The target is a YqcC family protein from Alteromonas, possibly a single domain of it. Its site combines a helical surface, including Trp48, Phe53, Phe57, Val79 and Trp80, with loops around Pro37 and Pro68.

Target sequence: MYDEILPLLDSLEAQMKHRGLWSNKRPSAAALASTEPFACDSLSFNQWLQFIFIPRFKALILNHRPLPATIAISPAAQVWLADEVAIQKVLTEIDQTVAANASGNIGND

The binder is a nanobody, numbered sequentially along its chain rather than by an antibody scheme. All structures and binding effects here are model predictions, and experiments could show something different.

Starting sequence, the first reference: EVQLLESGGGLVQPGGSLRLSCAASGRTFSIYFMGWFRQAPGKGREFVATIRWSGGRTYYGDSVKGRFTISRDNSKNTAYLQMNSLRAEDTAVYYCAALAVLDLYGGFYTTKAYWGQGTQVTVSS

## Mutant 1

The edits are Y32I in CDR1 and L99F, V101L and Y109V in CDR3. Binder Tyr32 and Val101 touch target Pro37, and Leu99 meets target Pro75, Ala76 and Val79. Tyr109 lies against target Pro37, Phe38, Trp48 and Ile73, hydrogen-bonding to the Phe38 backbone.

Predicted binding is greatly reduced. No reliable pose emerges, but valine probably cannot fill the tyrosine's space.

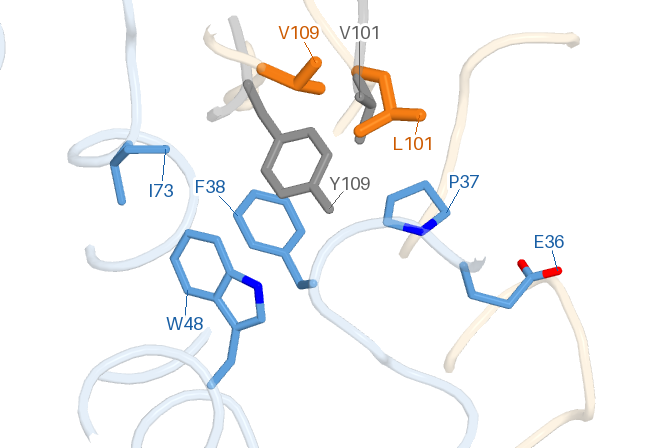
Y109V and V101L overlaid on the reference pose near target Pro37, Phe38 and Trp48, with old side chains gray, new ones orange and target residues blue. In every panel, a dashed line is a polar contact in that particular model; a bond that most other predictions lack is treated as absent in the text.

## Mutant 2

This mutant combines Y32F, F33D, L104D and K112D. Beside Tyr32, binder Phe33 rests on target Cys40 and Trp80. In CDR3, Leu104 has no stable partner and Lys112 grazes target Pro75.

It scores far below the reference, with its placement unresolved. Burying aspartate against a nonpolar patch may be costly.

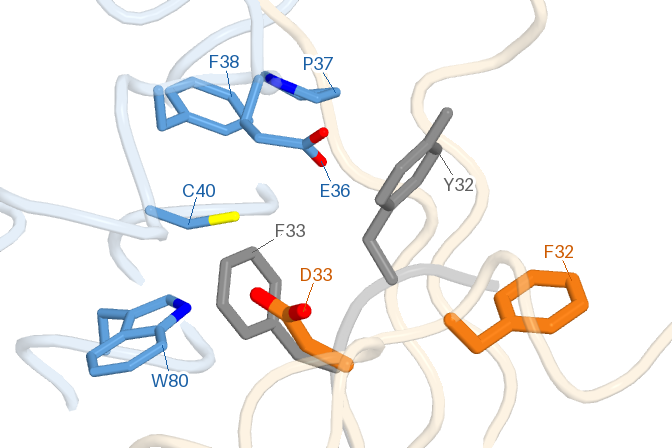
F33D and Y32F overlaid on the reference pose near target Pro37, Cys40 and Trp80.

## Mutant 3

Y32H, L99F, Y105G and Y109W alter binder residues facing target Pro37, Pro75, Pro68 and Phe38, respectively.

The predicted effect is strongly negative, and no dependable complex forms. Tryptophan may fit the Tyr109 pocket poorly, while glycine could loosen CDR3.

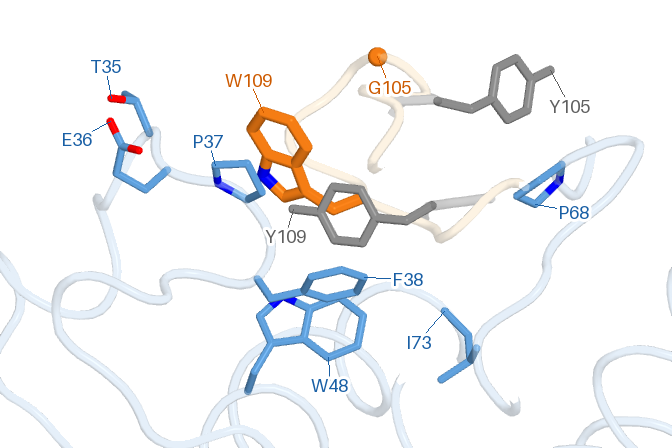
Y109W and Y105G with target Phe38, Trp48 and Pro68.

## Mutant 4

L99Y, L104F and Y105L all fall in CDR3, where Leu99 meets the target's Pro75 helix, Leu104 lacks a lasting contact and Tyr105 touches target Pro68.

The mutant underperforms in silico. Its pose is uncertain, so crowding of the helix by a ring is only a guess.

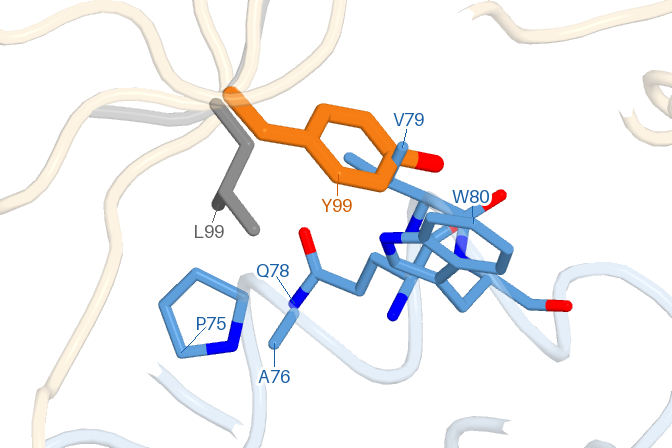
L99Y overlaid on the reference pose near target Pro75, Ala76 and Val79.

## Mutant 5

Y32E, L99H and Y109F revisit binder contacts with target Pro37, Pro75 and Phe38. R52F replaces a CDR2 arginine lying against target Cys40 and Asp41.

The set is predicted to be highly deleterious and yields no trustworthy pose. Polar groups on nonpolar surfaces, or the missing Tyr109 hydroxyl, could be responsible.

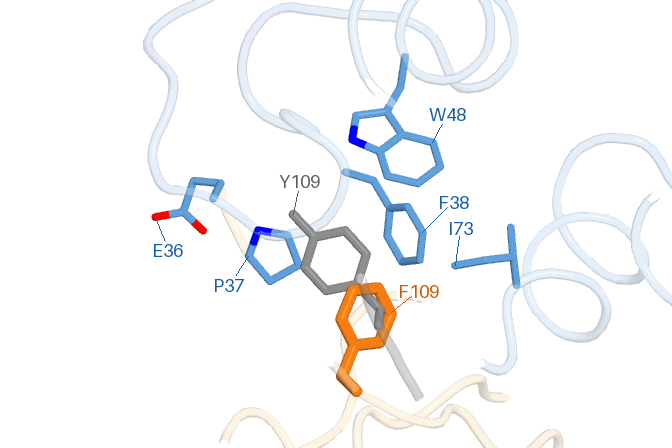
Y109F overlaid on the reference pose near target Phe38, Trp48 and Ile73.

## Mutant 6

Here the edits are Y59D, L104A, F108V and Y109W. Binder Tyr59, in CDR2, touches target Trp80. Phe108, next to Tyr109, occupies a pocket of target Phe53, Arg56, Phe57, Leu60, Pro68 and Ile71. Leu104 is largely free.

Predicted binding is reduced. The model cannot place the binder firmly, plausibly because several aromatic contacts change together.

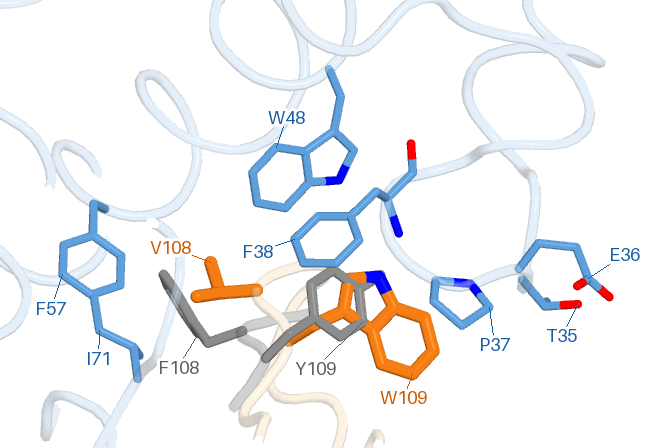
Y109W and F108V with target Trp48, Phe57 and Ile71.

## Mutant 7

F33R, L99P and Y105T replace binder residues touching target Trp80, Pro75 and Pro68, respectively. G107E changes a CDR3 glycine that brushes target Arg56.

The mutant scores below the reference, without a settled pose. Proline may distort CDR3, and arginine may suit the nonpolar surroundings of Phe33 poorly.

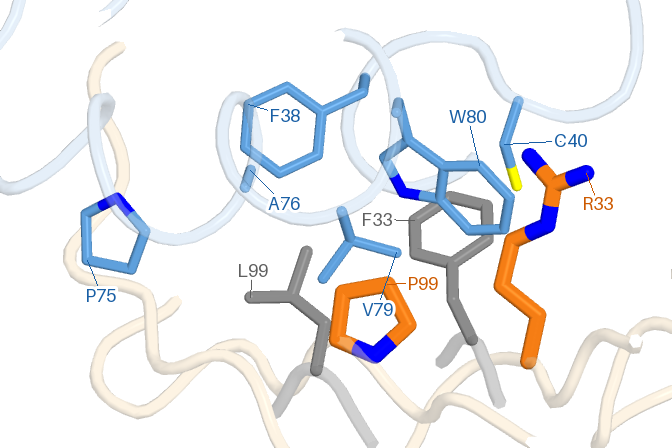
L99P and F33R with target Cys40, Pro75 and Trp80.

## Mutant 8

The edits are Y32S, R57Y, V101M and T110H. Binder Tyr32 and Val101 share target Pro37. Arg57 in CDR2 skims target Cys40 to Leu43, and Thr110 in CDR3 skims target Thr70 to Ala72.

Predicted binding is improved, and this mutant becomes the reference. Ser32 loses steady contact, but Met101 and Phe33 now both cover target Pro37 and Phe38. Tyr57 meets target Glu36 and Asp41, His110 hydrogen-bonds to target Thr70, and Arg52 gains a salt bridge with target Glu36. Fuller coverage of the loops may explain the gain, though no edit is isolated.

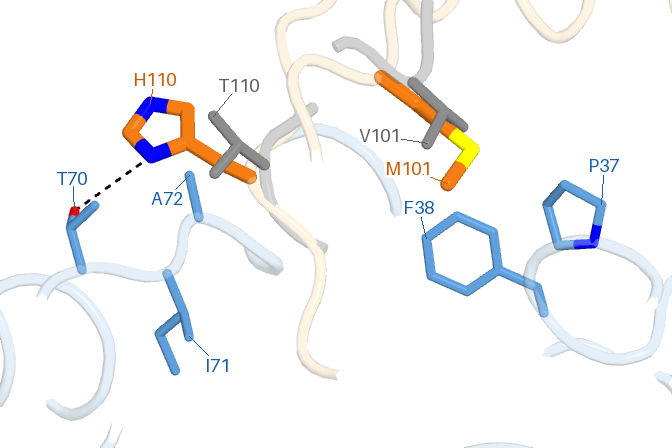
T110H and V101M with target Pro37, Phe38, Thr70 and Ala72.

## Mutant 9

F33L, Y105F, F108P and K112L come together. Binder Phe33 spans target Pro37, Phe38, Cys40 and Trp80, and Phe108 fills its pocket. Tyr105 touches target Pro68 and Thr70, while Lys112 just reaches target Pro75.

The predicted effect is heavily negative, with no credible pose. Proline likely leaves the pocket underfilled and constrains the loop.

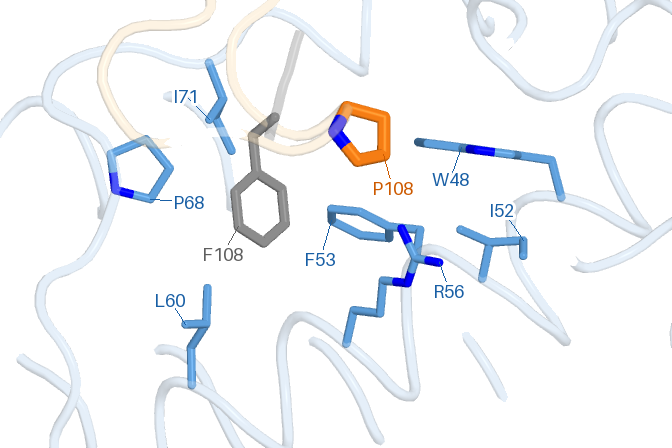
F108P with target Phe53, Arg56, Leu60 and Ile71.

## Mutant 10

The edits are R52S, Y105Q and A113L. Binder Arg52 pairs with target Glu36 and touches Pro37 and Cys40. Tyr105 rests on target Pro68 and Thr70, and Ala113, late in CDR3, on target Pro75.

This mutant outperforms the reference by a wide margin in silico and replaces it. Gln105 keeps target Pro68 and adds a hydrogen bond to the Ala69 backbone, while Leu113 reaches target Gln78 and Val79. Ser52 only grazes target Cys40, so the salt bridge appears dispensable. The new hydrogen bond and nonpolar packing probably outweigh it.

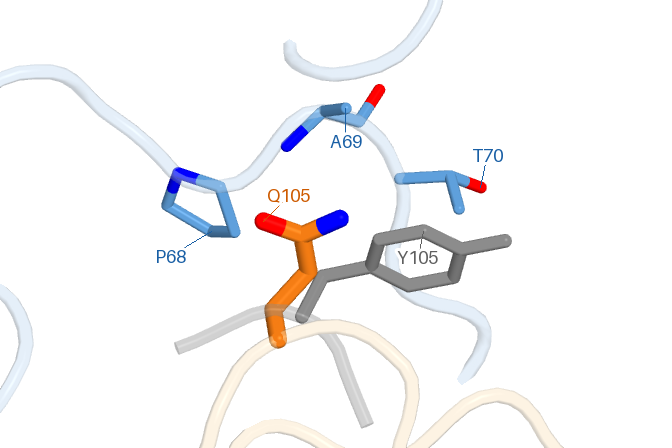
Y105Q with target Pro68, Ala69 and Thr70.

## Mutant 11

M101V, Q105Y, H110T and L113A restore starting residues. They replace side chains contacting target Pro37 and Phe38, Pro68 and Ala69, Thr70 and Ala72, and Gln78 and Val79, respectively.

Predicted binding is sharply reduced. Val101 retains only target Phe38, both hydrogen bonds disappear, and Ala113 hardly reaches the helix. These losses probably add up.

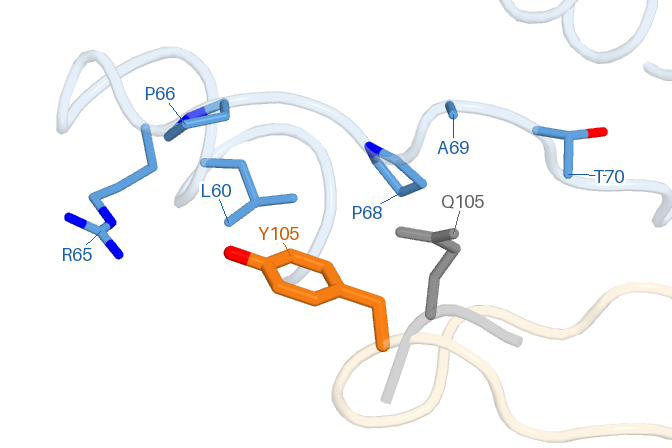
Q105Y with target Pro68, Ala69 and Thr70.

## Mutant 12

This mutant carries Y57F, L99W and T111Q. Binder Tyr57 touches target Glu36 and Asp41, and Leu99 touches target Pro75 and Ala76. Thr111, in CDR3, rests on target Phe38 and hydrogen-bonds to the Ala72 backbone.

It scores far below the reference. The pose shifts, Gln111 loses the threonine's hydrogen bonds, and Tyr109 loses its bond to target Phe38. Binder Phe57 keeps its partners and Trp99 bonds to target Ala72, but the larger CDR3 side chains likely displace the loop.

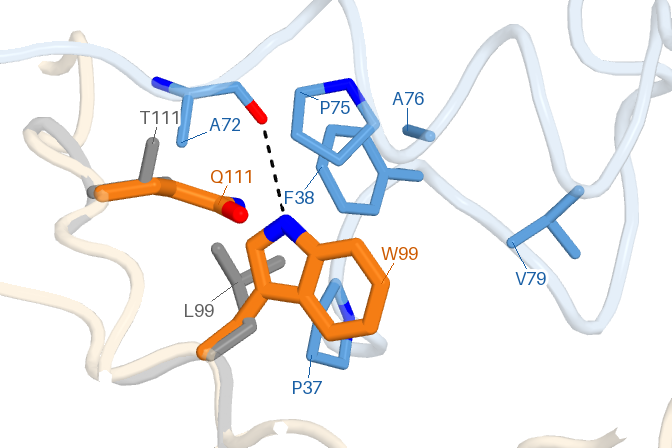
T111Q and L99W near target Phe38, Ala72 and Pro75, with the old binder overlaid on the new pose.

## Mutant 13

The edits are S32T, Y57F, G107T and F108I. In this reference, binder Ser32 touches target Pro37 and Tyr57 meets target Glu36 and Asp41. The Gly107 backbone hydrogen-bonds to target Arg56, beside the Phe108 pocket.

The combination is predicted to be strongly deleterious. The first two positions keep their partners, and Thr107 still bonds to target Arg56. Ile108 loses target Phe53, Arg56 and Leu60, suggesting that it is too short for the pocket.

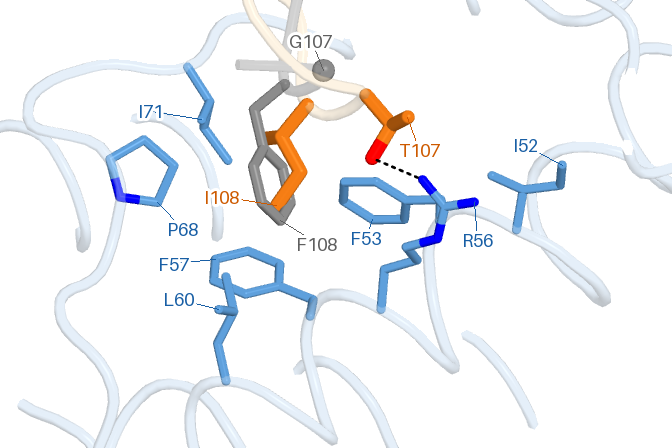
F108I and G107T with target Phe53, Arg56, Phe57 and Leu60.

## Mutant 14

Y57R, Q105Y and H110T replace binder Tyr57, which touches target Glu36 and Asp41, and Gln105 and His110, which hydrogen-bond to target Ala69 and Thr70.

The mutant underperforms badly in silico. Arg57 keeps only target Asp41, and both hydrogen bonds are lost. Leu113 remains, so it evidently cannot sustain the earlier gain against these reversions.

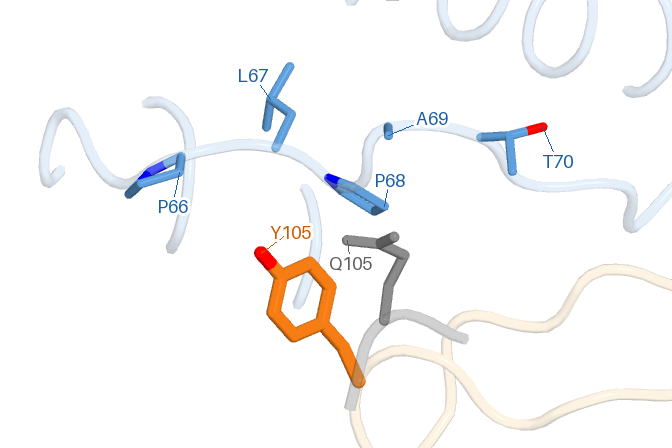
Q105Y with target Pro68, Ala69 and Thr70.

## Mutant 15

Y57R and Q105Y again change the contacts with target Glu36 and Ala69. They come with L99M and K112T, where binder Leu99 rests on target Pro75 and Ala76 and Lys112 skims Pro75.

Predicted binding is much reduced. Met99 moves toward target Val79 and Trp80, Thr112 has no stable contact, and the hydrogen bonds to target Ala69 and Thr70 vanish. Q105Y is common to mutants 11, 14 and 15, which implicates it without proving it the cause.

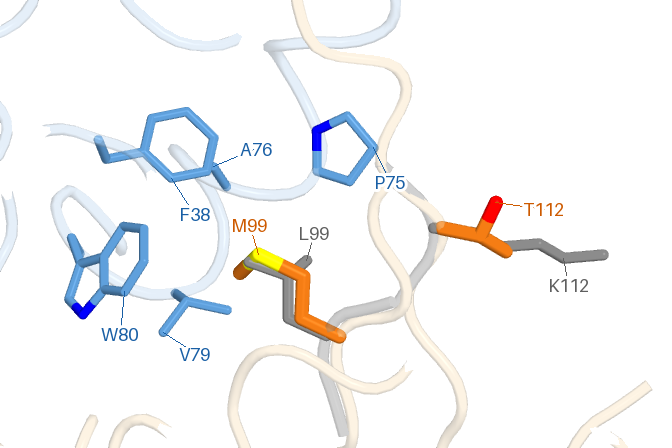
L99M and K112T with target Pro75, Ala76, Val79 and Trp80.

## Mutant 16

The edits are Y57S, G106N and H110N. Binder Tyr57 lies on target Glu36 and Asp41, Gly106 in CDR3 has no steady partner, and His110 bonds to target Thr70.

The predicted effect is positive, making this the new reference. Ser57 touches target Cys40, while both asparagines make only glancing contact, so the Thr70 bond is not essential. Binder Phe47 and Thr50 now pack against target Trp80, with Thr50 also hydrogen-bonding to it. The smaller residue 57 may let CDR2 settle closer.

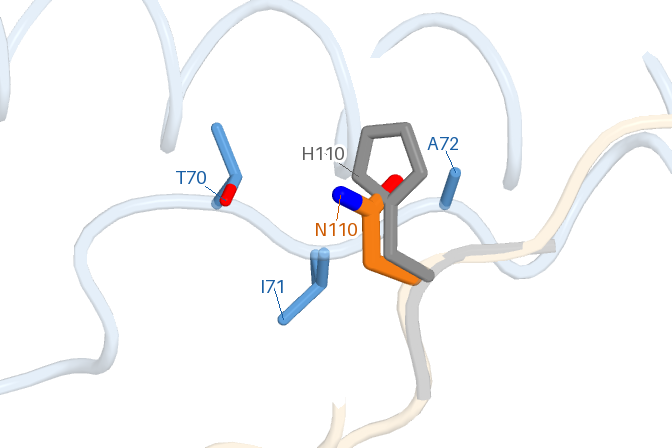
H110N with target Thr70, Ile71 and Ala72.

## Mutant 17

G55S, Q105F and F108L change a CDR2 glycine that skims target Glu36, the glutamine bonded to target Ala69, and the phenylalanine in the Phe53 pocket.

The mutant scores below the reference. Ser55 packs against target Glu36, but Phe105 cannot make the side-chain hydrogen bond, and Leu108 loses target Phe53 and Arg56. Binder Phe47's contact and Thr50's bond with target Trp80 also go. Shallower pocket filling likely contributes.

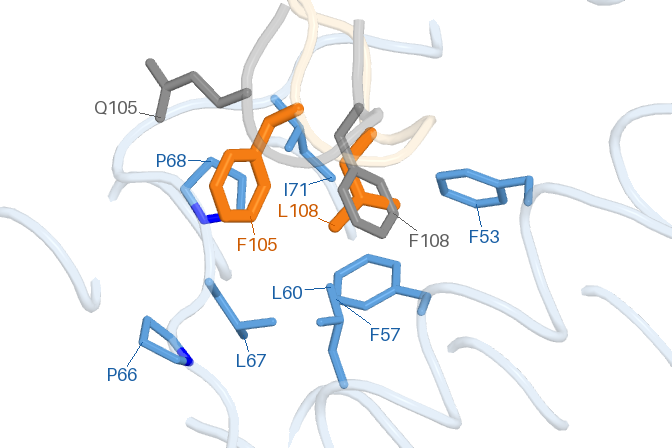
F108L and Q105F with target Phe53, Phe57, Leu60 and Pro68.

## What the predictions favor

Mutant 16 is best overall, with a confidently modelled interface and predicted binding far above the start. It carries Y32S, R52S, R57S, V101M, Y105Q, G106N, T110N and A113L.

Final sequence: EVQLLESGGGLVQPGGSLRLSCAASGRTFSISFMGWFRQAPGKGREFVATISWSGGSTYYGDSVKGRFTISRDNSKNTAYLQMNSLRAEDTAVYYCAALAMLDLQNGFYNTKLYWGQGTQVTVSS

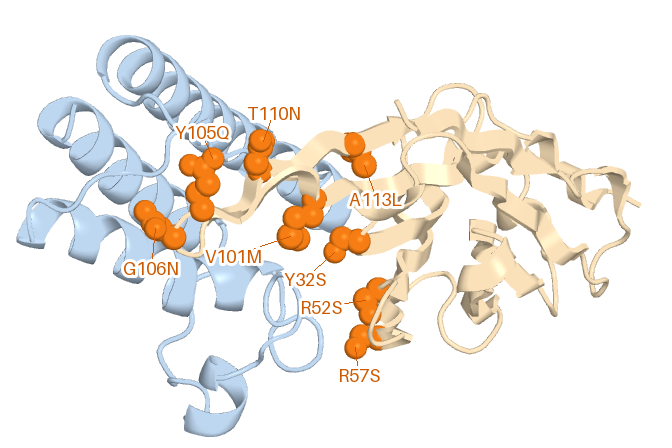
The final complex, with the target pale blue, the binder pale orange and side chains that differ from the start as orange spheres.

The predictions favor an aromatic core in CDR3: Phe108 in the pocket around target Phe53, Phe57 and Leu60, and Tyr109 against target Phe38 and Trp48. Backbone partners on the target secure this loop, with Ala69 bonded to Gln105, Phe38 to Tyr109 and Ala72 to Thr111.

Around that core, they favor Phe33 and Met101 over target Pro37, and leucines at binder positions 99 and 113 along the Pro75 to Trp80 helix. Binder Phe47, Thr50 and Tyr59 surround target Trp80, and small serines suit binder positions 32, 52 and 57.

They disfavor charges at binder position 33, rings at 99, smaller side chains at 108, replacing Tyr109 or Thr111, and an aromatic in place of Gln105. Every edit was made alongside others, so these preferences are inferences from combinations.